Mutating an antibody Fv against holo-[acyl-carrier-protein] synthase

The target is holo-[acyl-carrier-protein] synthase from a Clostridiales bacterium: MRVGIDAVEIERIEKLYKKEGHNFLNRVFTKKEKEILIELEKVNSKQLYSKIAGKYAVKEAVYKALGDGIPYNRIETLNYNDGKPYVKIYSNDNIEIDKYDINVSITHDKVSAIAIVIIEERG

The starting Fv, numbered sequentially along each chain: VH: EVKLDETGGGLVQPGRPMKLSCVASGFTRPLRQVNWVRQSPEKGLEWVAQIWNKDYDYETYYSDSVKGRFTISRDDSKSSVYLQMNNLRAEDMGIYYCTSNYGGNNYWGQGTLVTVSA VL: DVVMTQTPLSLPVSLGDQASISCRSSQSLQYGNNKNALHWYLQKPGQSPKLLIYKASKRFSGVPDRFSGSGSGTDFTLKISRVEAEDLGVYFCSQTLGVEQTFGGGTKLEIK

Predicted complex (target, then binder):
């Protein structure tokens, strides 16, 4: 069992997004994540930076748990219909990542998003 | 014994369909990602299609050379992955392998030969 | 689309020789911290491909230590320090940087 945890300040994300704009999204997020974030920006920009921070914290937690450099735009965090987060990894280096199941939890306060990732061997 | 076995190859006329099957035996969980790769003397090894499991919403991907003609699918209750090949062309001829990773290992089936001839 | 170019196409050797096979990609295969999405397979006659080296330099389980992989970015090399009869066959490199996997054209290792 491997564990990663990361906390990401929402203000830091806001500054980064204002500096880089969609270039930041293209480098860090998957296509589906970008679509969600861009739609959120149009509809409810108040929550945008908190949502970005949460997804970013997951990518950092995955890196800490695996110790392997997976491109962040290959680590995707989505939500089930009941709001629970889940993680997909689209790495095709095939051998090491496929050994594992990945579980995630995300929480927020006014300042930070915090993600924990728990990684266990499949079967 | 853990293995992948392809079936369904044979002789087919240009423009006709064919369906390949890949049976996964001895795995305790459904395979996360399965690929079809084909091999011909002219083009060597060529990736064809990819399907993910339920946890990845059964997402599929295709090479440009087969997109719109081939459909990859799976039935986890039968531990099987399929490749439906429509409107077959001479360039589709070759040995078709299914391949996947599981538990830190890399698996290829024995291959099934697809011959496209008028 | 990422094009993989292998050289040589044929590599005649005597048993016990050192062998070196080159693979070049049209785009960098580097991702993350010094990882490369480049893999090597051996296909013996009448068999399916078998994985030898993954992530450019990691030897797959059960592969003898006479096999080694090196390189980064666009240029990669597979070396066999002392060729044995069981090493004969066709070697392929492949890349998995994106969804579409592409393969080199193969290098046939054969007896002089």
């Amino acid at each position: 069992m491997r564990v990663g945890i990361d906390a990401v300040e929402i203000e830091r994300i806001e500054k980064l997004y204002k500096k880089e704009g969609h270039n930041f999204l293209n480098r860090v997020f998957t296509k589906k994540e970008k679509e969600i974030l861009i739609e959120l920006e149009k509809v409810n920009s108040k929550q945008l930076y908190s949502k970005i921070a949460g997804k970013y914290a997951v990518k950092e937690a995955v890196y800490k748990a695996l110790g392997d450099g997976i491109p962040y735009n290959r680590i995707e965090t989505l939500n089930y219909n009941d709001g629970k987060p889940y993680v997909k990894i689209y790495s095709n280096d095939n051998i090491e990542i496929d050994k594992y199941d990945i579980n995630v939890s995300i929480t927020h306060d006014k300042v930070s998003a915090i993600a924990i990732v728990i990684i266990e061997e499949r079967g | 014994e853990v293995k992948l076995d392809e079936t369904g190859g044979g002789l087919v006329q240009p423009g006709r369909p064919m369906k390949l099957s890949c049976v996964a035996s001895g795995f305790t969980r459904p395979l996360r990602q399965v690929n079809w790769v084909r091999q011909s003397p002219e083009k060597g090894l060529e990736w064809v299609a990819q399907i993910w499991n339920k946890d990845y919403d059964y997402e599929t991907y295709y090479s440009d050379s087969v997109k719109g003609r081939f459909t990859i699918s799976r039935d986890d209750s039968k531990s099987s992955v399929y490749l439906q090949m429509n409107n077959l062309r001479a360039e589709d001829m070759g040995i078709y392998y299914c391949t996947s990773n599981y538990g830190g290992n890399n698996y290829w089936g024995q291959g099934t030969l697809v011959t496209v001839s008028a | 689309d990422v094009v993989m170019t292998q050289t040589p196409l044929s590599l005649p050797v005597s048993l016990g020789d050192q062998a070196s096979i080159s693979c070049r990609s049209s785009q960098s295969l580097q991702y993350g911290n010094n990882k490369n999405a480049l893999h090597w397979y051996l296909q013996k006659p009448g068999q399916s491909p078998k994985l030898l080296i993954y992530k450019a330099s990691k030897r797959f389980s059960g592969v003898p230590d006479r096999f080694s992989g090196s390189g980064s970015g666009t240029d990669f090399t597979l070396k066999i320090s002392r060729v044995e009869a069981e090493d004969l066959g066709v070697y392929f490199c492949s890349q998995t940087l994106g969804v579409e996997q592409t393969f080199g054209g193969g290098t046939k290792l054969e007896i002089k």

Every structure and effect described here is a computed prediction, not a measurement.

Mutating light lysine 35 to asparagine, in CDR-L1, gives a plainly stronger binder by the model's reckoning. Either side chain only grazes target Asp68 and Gly69, so local contacts don't explain it. The pose shifts, though: heavy Arg32 trades its hydrogen bond to the target's Ile97 backbone for bonds to the Ile89 and Ser91 backbones. This variant becomes the current lead.

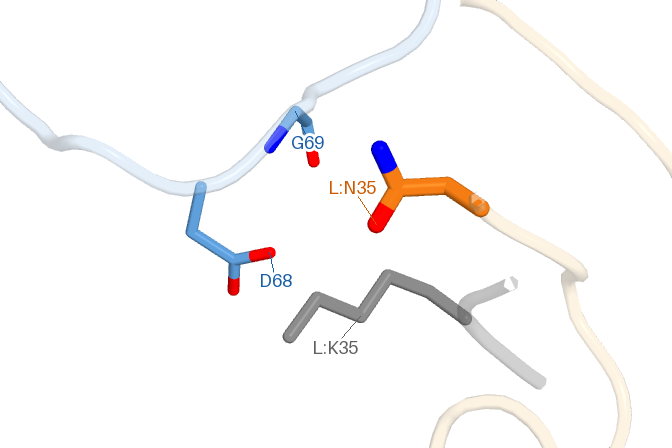
Light lysine 35 (old side chain, gray) to asparagine (new, orange), with target Asp68 and Gly69 in blue. Throughout, dashed lines are the polar contacts of just the one model drawn; the text follows the consensus of the predictions, so the two can differ.

The light lysine 55 to histidine variant keeps its predicted affinity. This CDR-L2 lysine forms a salt bridge with target Asp68, hydrogen-bonds to the Gly69 backbone and rests against Asp93. Histidine retains only the Asp93 packing, so the polar contacts seem dispensable. The lysine stays.

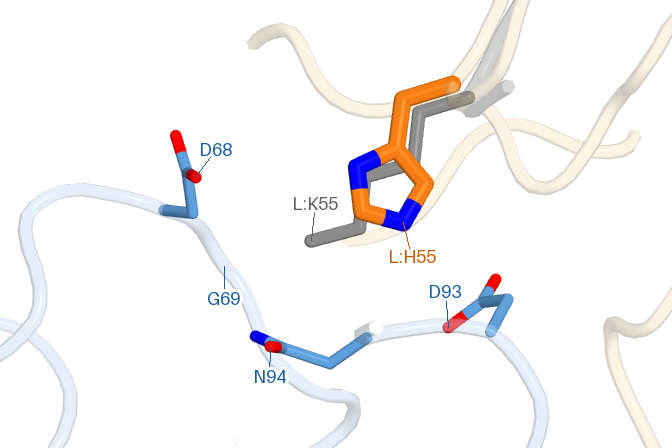
Light lysine 55 to histidine, with target Asp68, Gly69, Asp93 and Asn94.

Combining heavy glutamate 59 to leucine with light tyrosine 31 to phenylalanine appears to compromise modelled binding. In CDR-H2, leucine gives up the glutamate's salt bridge to target Lys32 and its hydrogen bond to Tyr90. In CDR-L1, phenylalanine still lies against target Gly69 and Pro71, but lacks the hydroxyl for bonding to Asp93 and the Gly69 backbone. Either loss could be responsible, and neither mutation is kept.

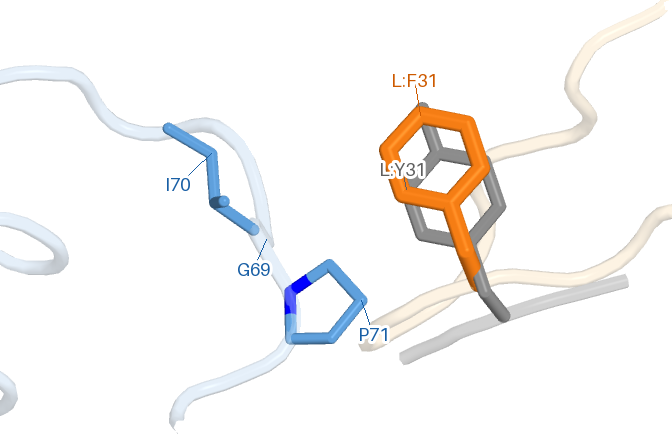
Light tyrosine 31 to phenylalanine by target Gly69, Ile70 and Pro71, with the old binder overlaid on the new pose.

Heavy glycine 103 to glutamate plus light lysine 55 to tyrosine likely has no net effect on binding, the model says. In CDR-H3, glutamate preserves the backbone hydrogen bond to target Asp98 and adds packing on Lys99, but brings its negative charge near Asp98. The tyrosine drops the Asp68 and Gly69 contacts and hydrogen-bonds to Asp93. Gains and losses may cancel, and the current lead stands.

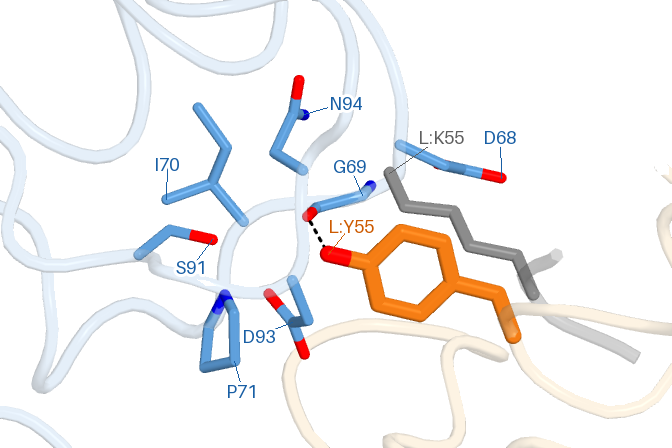
Light lysine 55 to tyrosine, with target Asp68, Gly69, Ile70, Pro71, Ser91, Asp93 and Asn94.

With heavy aspartate 57 to tyrosine, in CDR-H2, the model expects a far weaker binder. The aspartate pairs with target Lys32 and Lys88, whereas the tyrosine lies against Tyr80 in a shifted pose. Heavy Glu59 also loses its hydrogen bond to target Tyr90, and heavy Arg32 its bonds to the Ile89 and Ser91 backbones. The mutation is dropped.

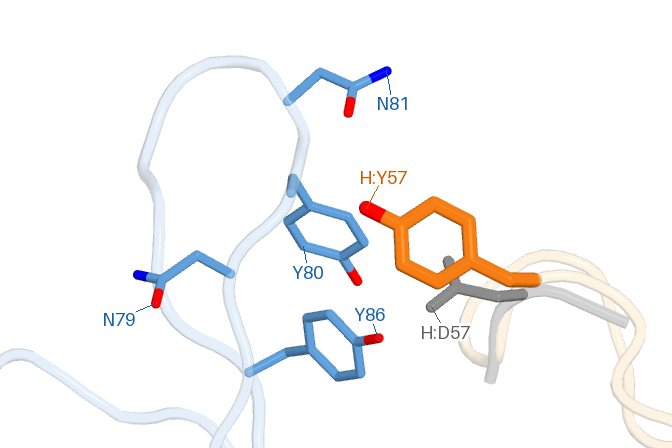
Heavy aspartate 57 to tyrosine by target Asn79, Tyr80, Asn81 and Tyr86, with the old binder overlaid on the new pose.

The variant with heavy aspartate 57 to asparagine and light phenylalanine 60 to leucine holds its computed affinity. Asparagine forfeits the salt bridges to target Lys32 and Lys88, and the leucine, in CDR-L2, hardly reaches Ile95, where the phenylalanine packs. Since losing the charge is tolerated here, bulk is the likelier problem with tyrosine at heavy 57. The current lead is unchanged.

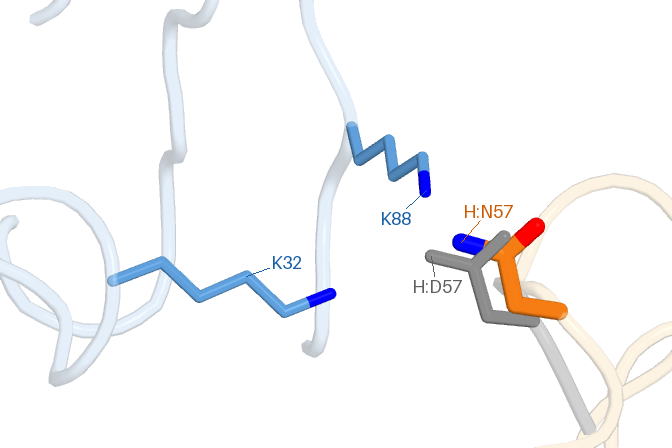
Heavy aspartate 57 to asparagine, with target Lys32 and Lys88.

Heavy tyrosine 56 to arginine, together with light phenylalanine 60 to glutamine, appears to damage predicted binding severely. The CDR-H2 tyrosine normally lies across target Lys88, Ile89 and Tyr90 and hydrogen-bonds to the Ile89 backbone, while the phenylalanine covers Ile95. The model cannot place this variant reliably, so its contacts are unknown. Arginine beside Lys88 could be repulsive, but the mutations can't be judged separately. Both are discarded.

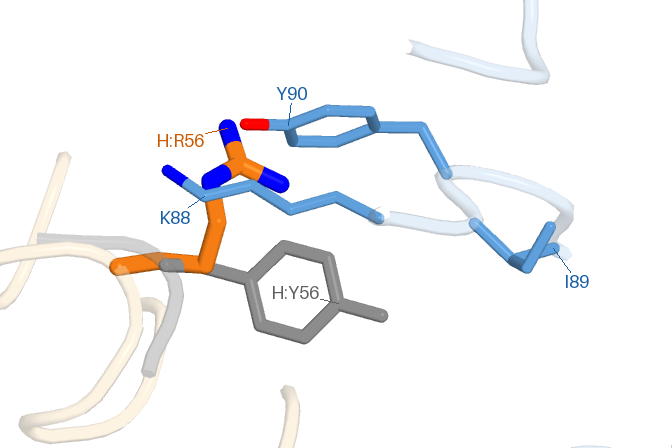
Heavy tyrosine 56 to arginine by target Lys88, Ile89 and Tyr90, with the variant overlaid on the earlier design's pose.

Going by the model, heavy tyrosine 102 to glutamate likely diminishes binding. This CDR-H3 tyrosine only brushes target Asp98, so there is little direct contact to lose. Glutamate, however, puts a negative charge beside that helix aspartate, and repulsion is the natural suspect. The tyrosine stays.

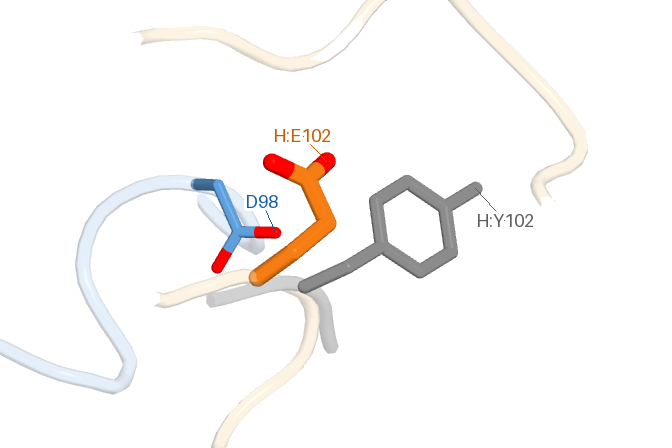
Heavy tyrosine 102 to glutamate, with target Asp98.

Light asparagine 35 to glycine makes as good a binder as the current lead, by the model's estimate. Glycine just skims target Asp68, and heavy Arg32 lets go of the Ile89 and Ser91 backbones at no apparent cost. The earlier gain at light 35 may therefore owe more to removing lysine than to adding asparagine. Asparagine is retained.

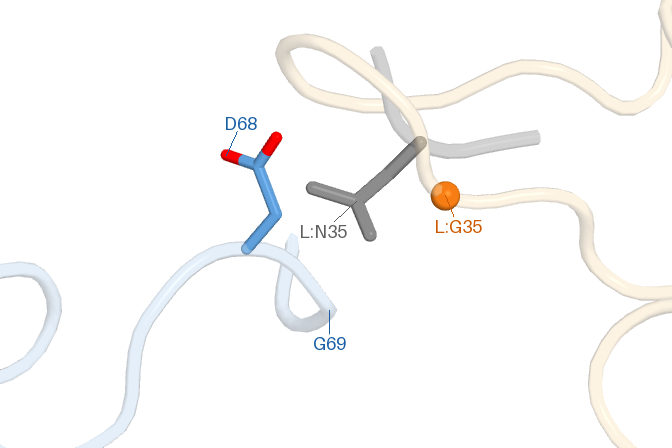
Light asparagine 35 to glycine, with target Asp68 and Gly69.

The heavy tyrosine 102 to aspartate variant loses a great deal of predicted affinity. As with glutamate, a faint contact with target Asp98 becomes an encounter between like charges, which supports the repulsion reading. The contacts don't show why the shorter acid fares even worse. The current lead keeps its tyrosine.

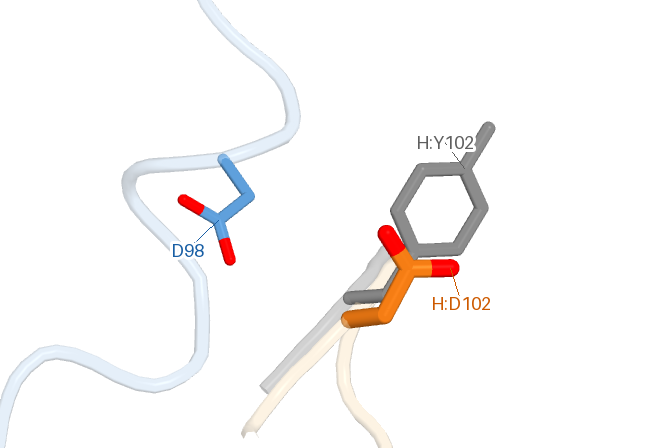
Heavy tyrosine 102 to aspartate, with target Asp98.

Light alanine 37 to serine, in CDR-L1, appears to boost binding in the model. Alanine sits just at the edge of target Asp93, and serine adds a hydroxyl that hydrogen-bonds to it. A small donor probably suits this spot because it reaches the loop aspartate with almost no added bulk. This variant is now the current lead.

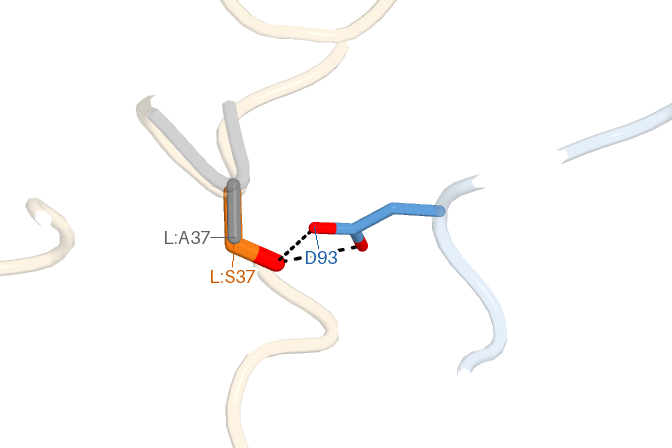
Light alanine 37 to serine, with target Asp93.

Light asparagine 35 to glutamine, paired with light serine 37 to alanine, likely weakens binding according to the model. The longer glutamine packs against target Gly69, but alanine cannot hydrogen-bond to Asp93, and heavy Asp57 loses its salt bridge to target Lys32. Undoing the serine could account for the drop, so glutamine's own effect is unclear. Neither is carried forward.

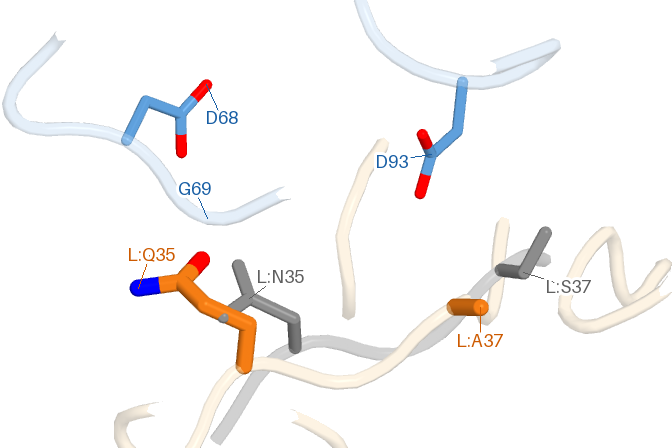
Light asparagine 35 to glutamine and serine 37 to alanine, with target Asp68, Gly69 and Asp93.

Changing light asparagine 34 to glycine yields a weaker binder, as the model has it. Neither residue makes a lasting contact with the target, so the interface offers no explanation. Glycine may loosen CDR-L1, which carries light Tyr31 and Ser37, but that is a guess. The asparagine stays.

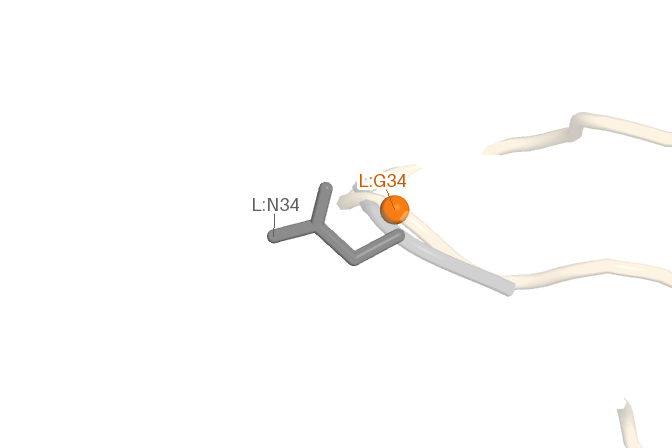
Light asparagine 34 to glycine, with no target residue near enough to draw.

The variant combining heavy glutamine 33 to asparagine and heavy glycine 103 to asparagine gains predicted affinity. In CDR-H1, the shorter amide keeps the hydrogen bond to target Asn92, and neighboring heavy Arg32 now bonds to Asn92 too. Heavy Asn103 keeps the backbone bond to target Asp98 and adds packing on Lys99, without the charge glutamate brings. Either mutation could be responsible, and both enter the current lead.

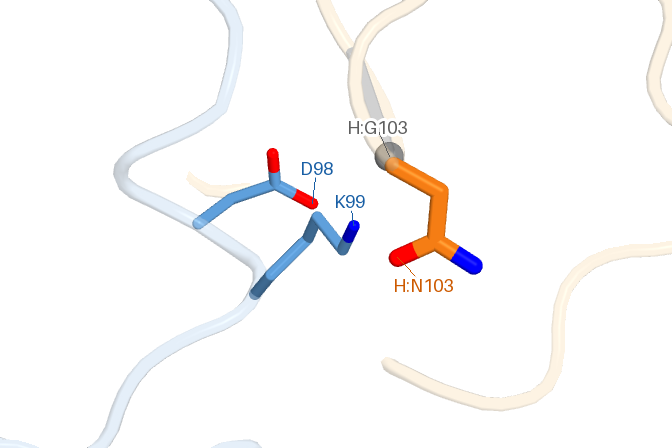
Heavy glycine 103 to asparagine, with target Asp98 and Lys99.

Heavy tyrosine 56 to proline appears to cut modelled binding sharply. The packing across target Lys88, Ile89 and Tyr90 disappears, along with the hydrogen bond to the Ile89 backbone, and proline ends up against Tyr80 and Tyr86 in a shifted pose. Proline has neither the aromatic face nor a donor group, and may also distort CDR-H2. It is not kept.

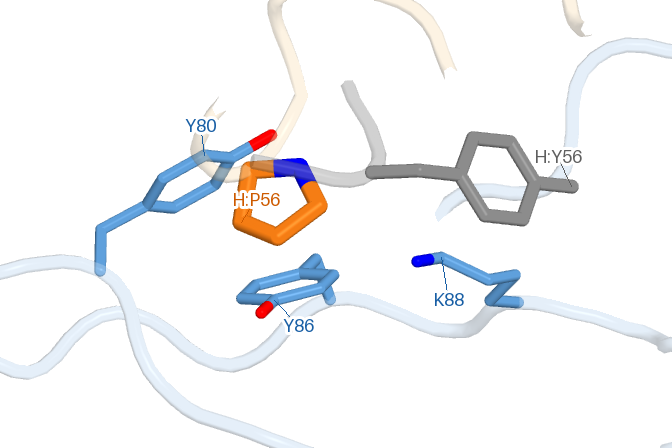
Heavy tyrosine 56 to proline by target Tyr80, Tyr86 and Lys88, with the old binder overlaid on the new pose.

From what the model says, heavy asparagine 103 to lysine with light phenylalanine 60 to tryptophan likely reduces binding greatly. The lysine keeps the backbone bond to target Asp98 but loses the packing on Lys99, while tryptophan still sits on Ile95. A positive charge near Lys99 or an oversized ring might be at fault, but such modest contact changes don't explain so large a drop. The current lead stands.

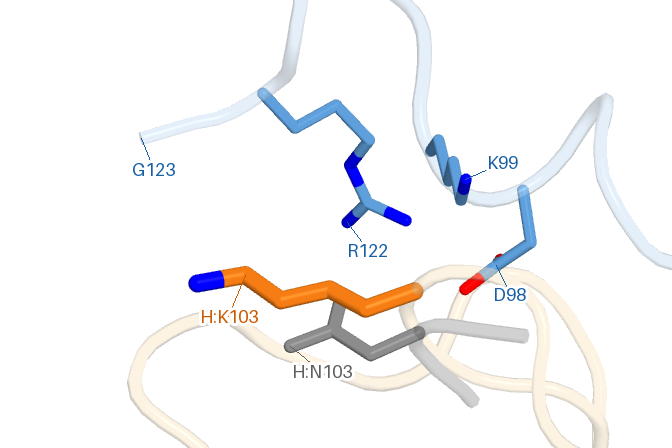
Heavy asparagine 103 to lysine, with target Asp98, Lys99, Arg122 and Gly123.

The heavy tyrosine 56 to leucine variant is a far weaker binder by the model's reckoning. Leucine still packs on target Lys88 and Tyr90, but loses both the packing and the backbone hydrogen bond at Ile89. Heavy Arg32 also loses its bonds to target Ser91 and Asn92. A hydrophobic side chain alone seems insufficient here, and tyrosine's reach and hydroxyl probably matter. The tyrosine stays.

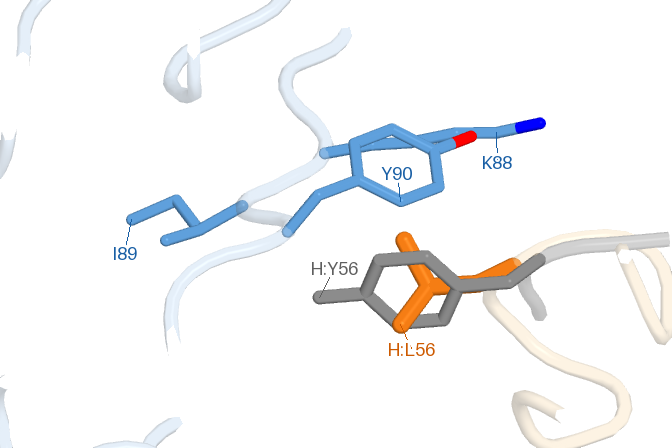
Heavy tyrosine 56 to leucine, with target Lys88, Ile89 and Tyr90.

The best design overall carries light lysine 35 to asparagine, light alanine 37 to serine, heavy glutamine 33 to asparagine and heavy glycine 103 to asparagine. It is predicted to bind far better than the starting Fv, with a confidently modelled interface.

Its sequence is: VH: EVKLDETGGGLVQPGRPMKLSCVASGFTRPLRNVNWVRQSPEKGLEWVAQIWNKDYDYETYYSDSVKGRFTISRDDSKSSVYLQMNNLRAEDMGIYYCTSNYNGNNYWGQGTLVTVSA VL: DVVMTQTPLSLPVSLGDQASISCRSSQSLQYGNNNNSLHWYLQKPGQSPKLLIYKASKRFSGVPDRFSGSGSGTDFTLKISRVEAEDLGVYFCSQTLGVEQTFGGGTKLEIK

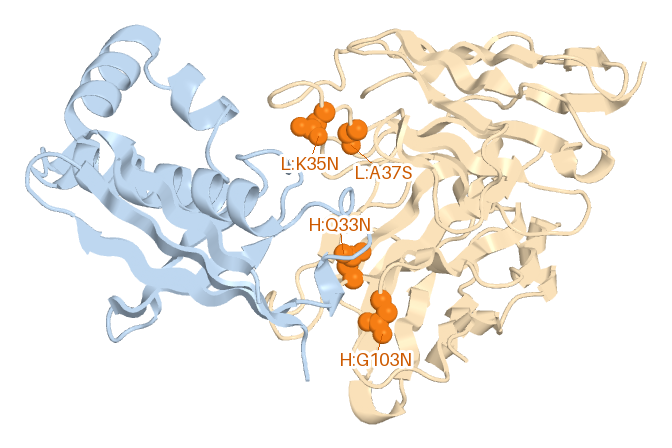
The whole final complex, with the target pale blue, the binder pale orange and side chains that differ from the start as orange spheres.

On this target, the predictions favor a binder that follows the stretch from Lys88 to Lys99. Against target Lys88, Ile89 and Tyr90, they favor tyrosine at heavy 56, since every variant replacing it fares far worse. Next door, heavy 57 seems to need a compact polar side chain more than a charge. Heavy Glu59 and light Tyr31 look worth keeping for their polar contacts, though they are only tested together.

Along the target loop, the predictions favor small hydrogen-bond donors, most clearly serine at light 37 for Asp93. Asparagine at heavy 33, facing target Asn92, and asparagine at heavy 103, by Asp98 and Lys99, are favored as a pair. Light 55 looks permissive, and light 35 does better with asparagine or glycine than with lysine.

The predictions argue against an acid at heavy 102 beside target Asp98, a bulky ring at heavy 57 and glycine at light 34. They also disfavor combining lysine at heavy 103 with tryptophan at light 60.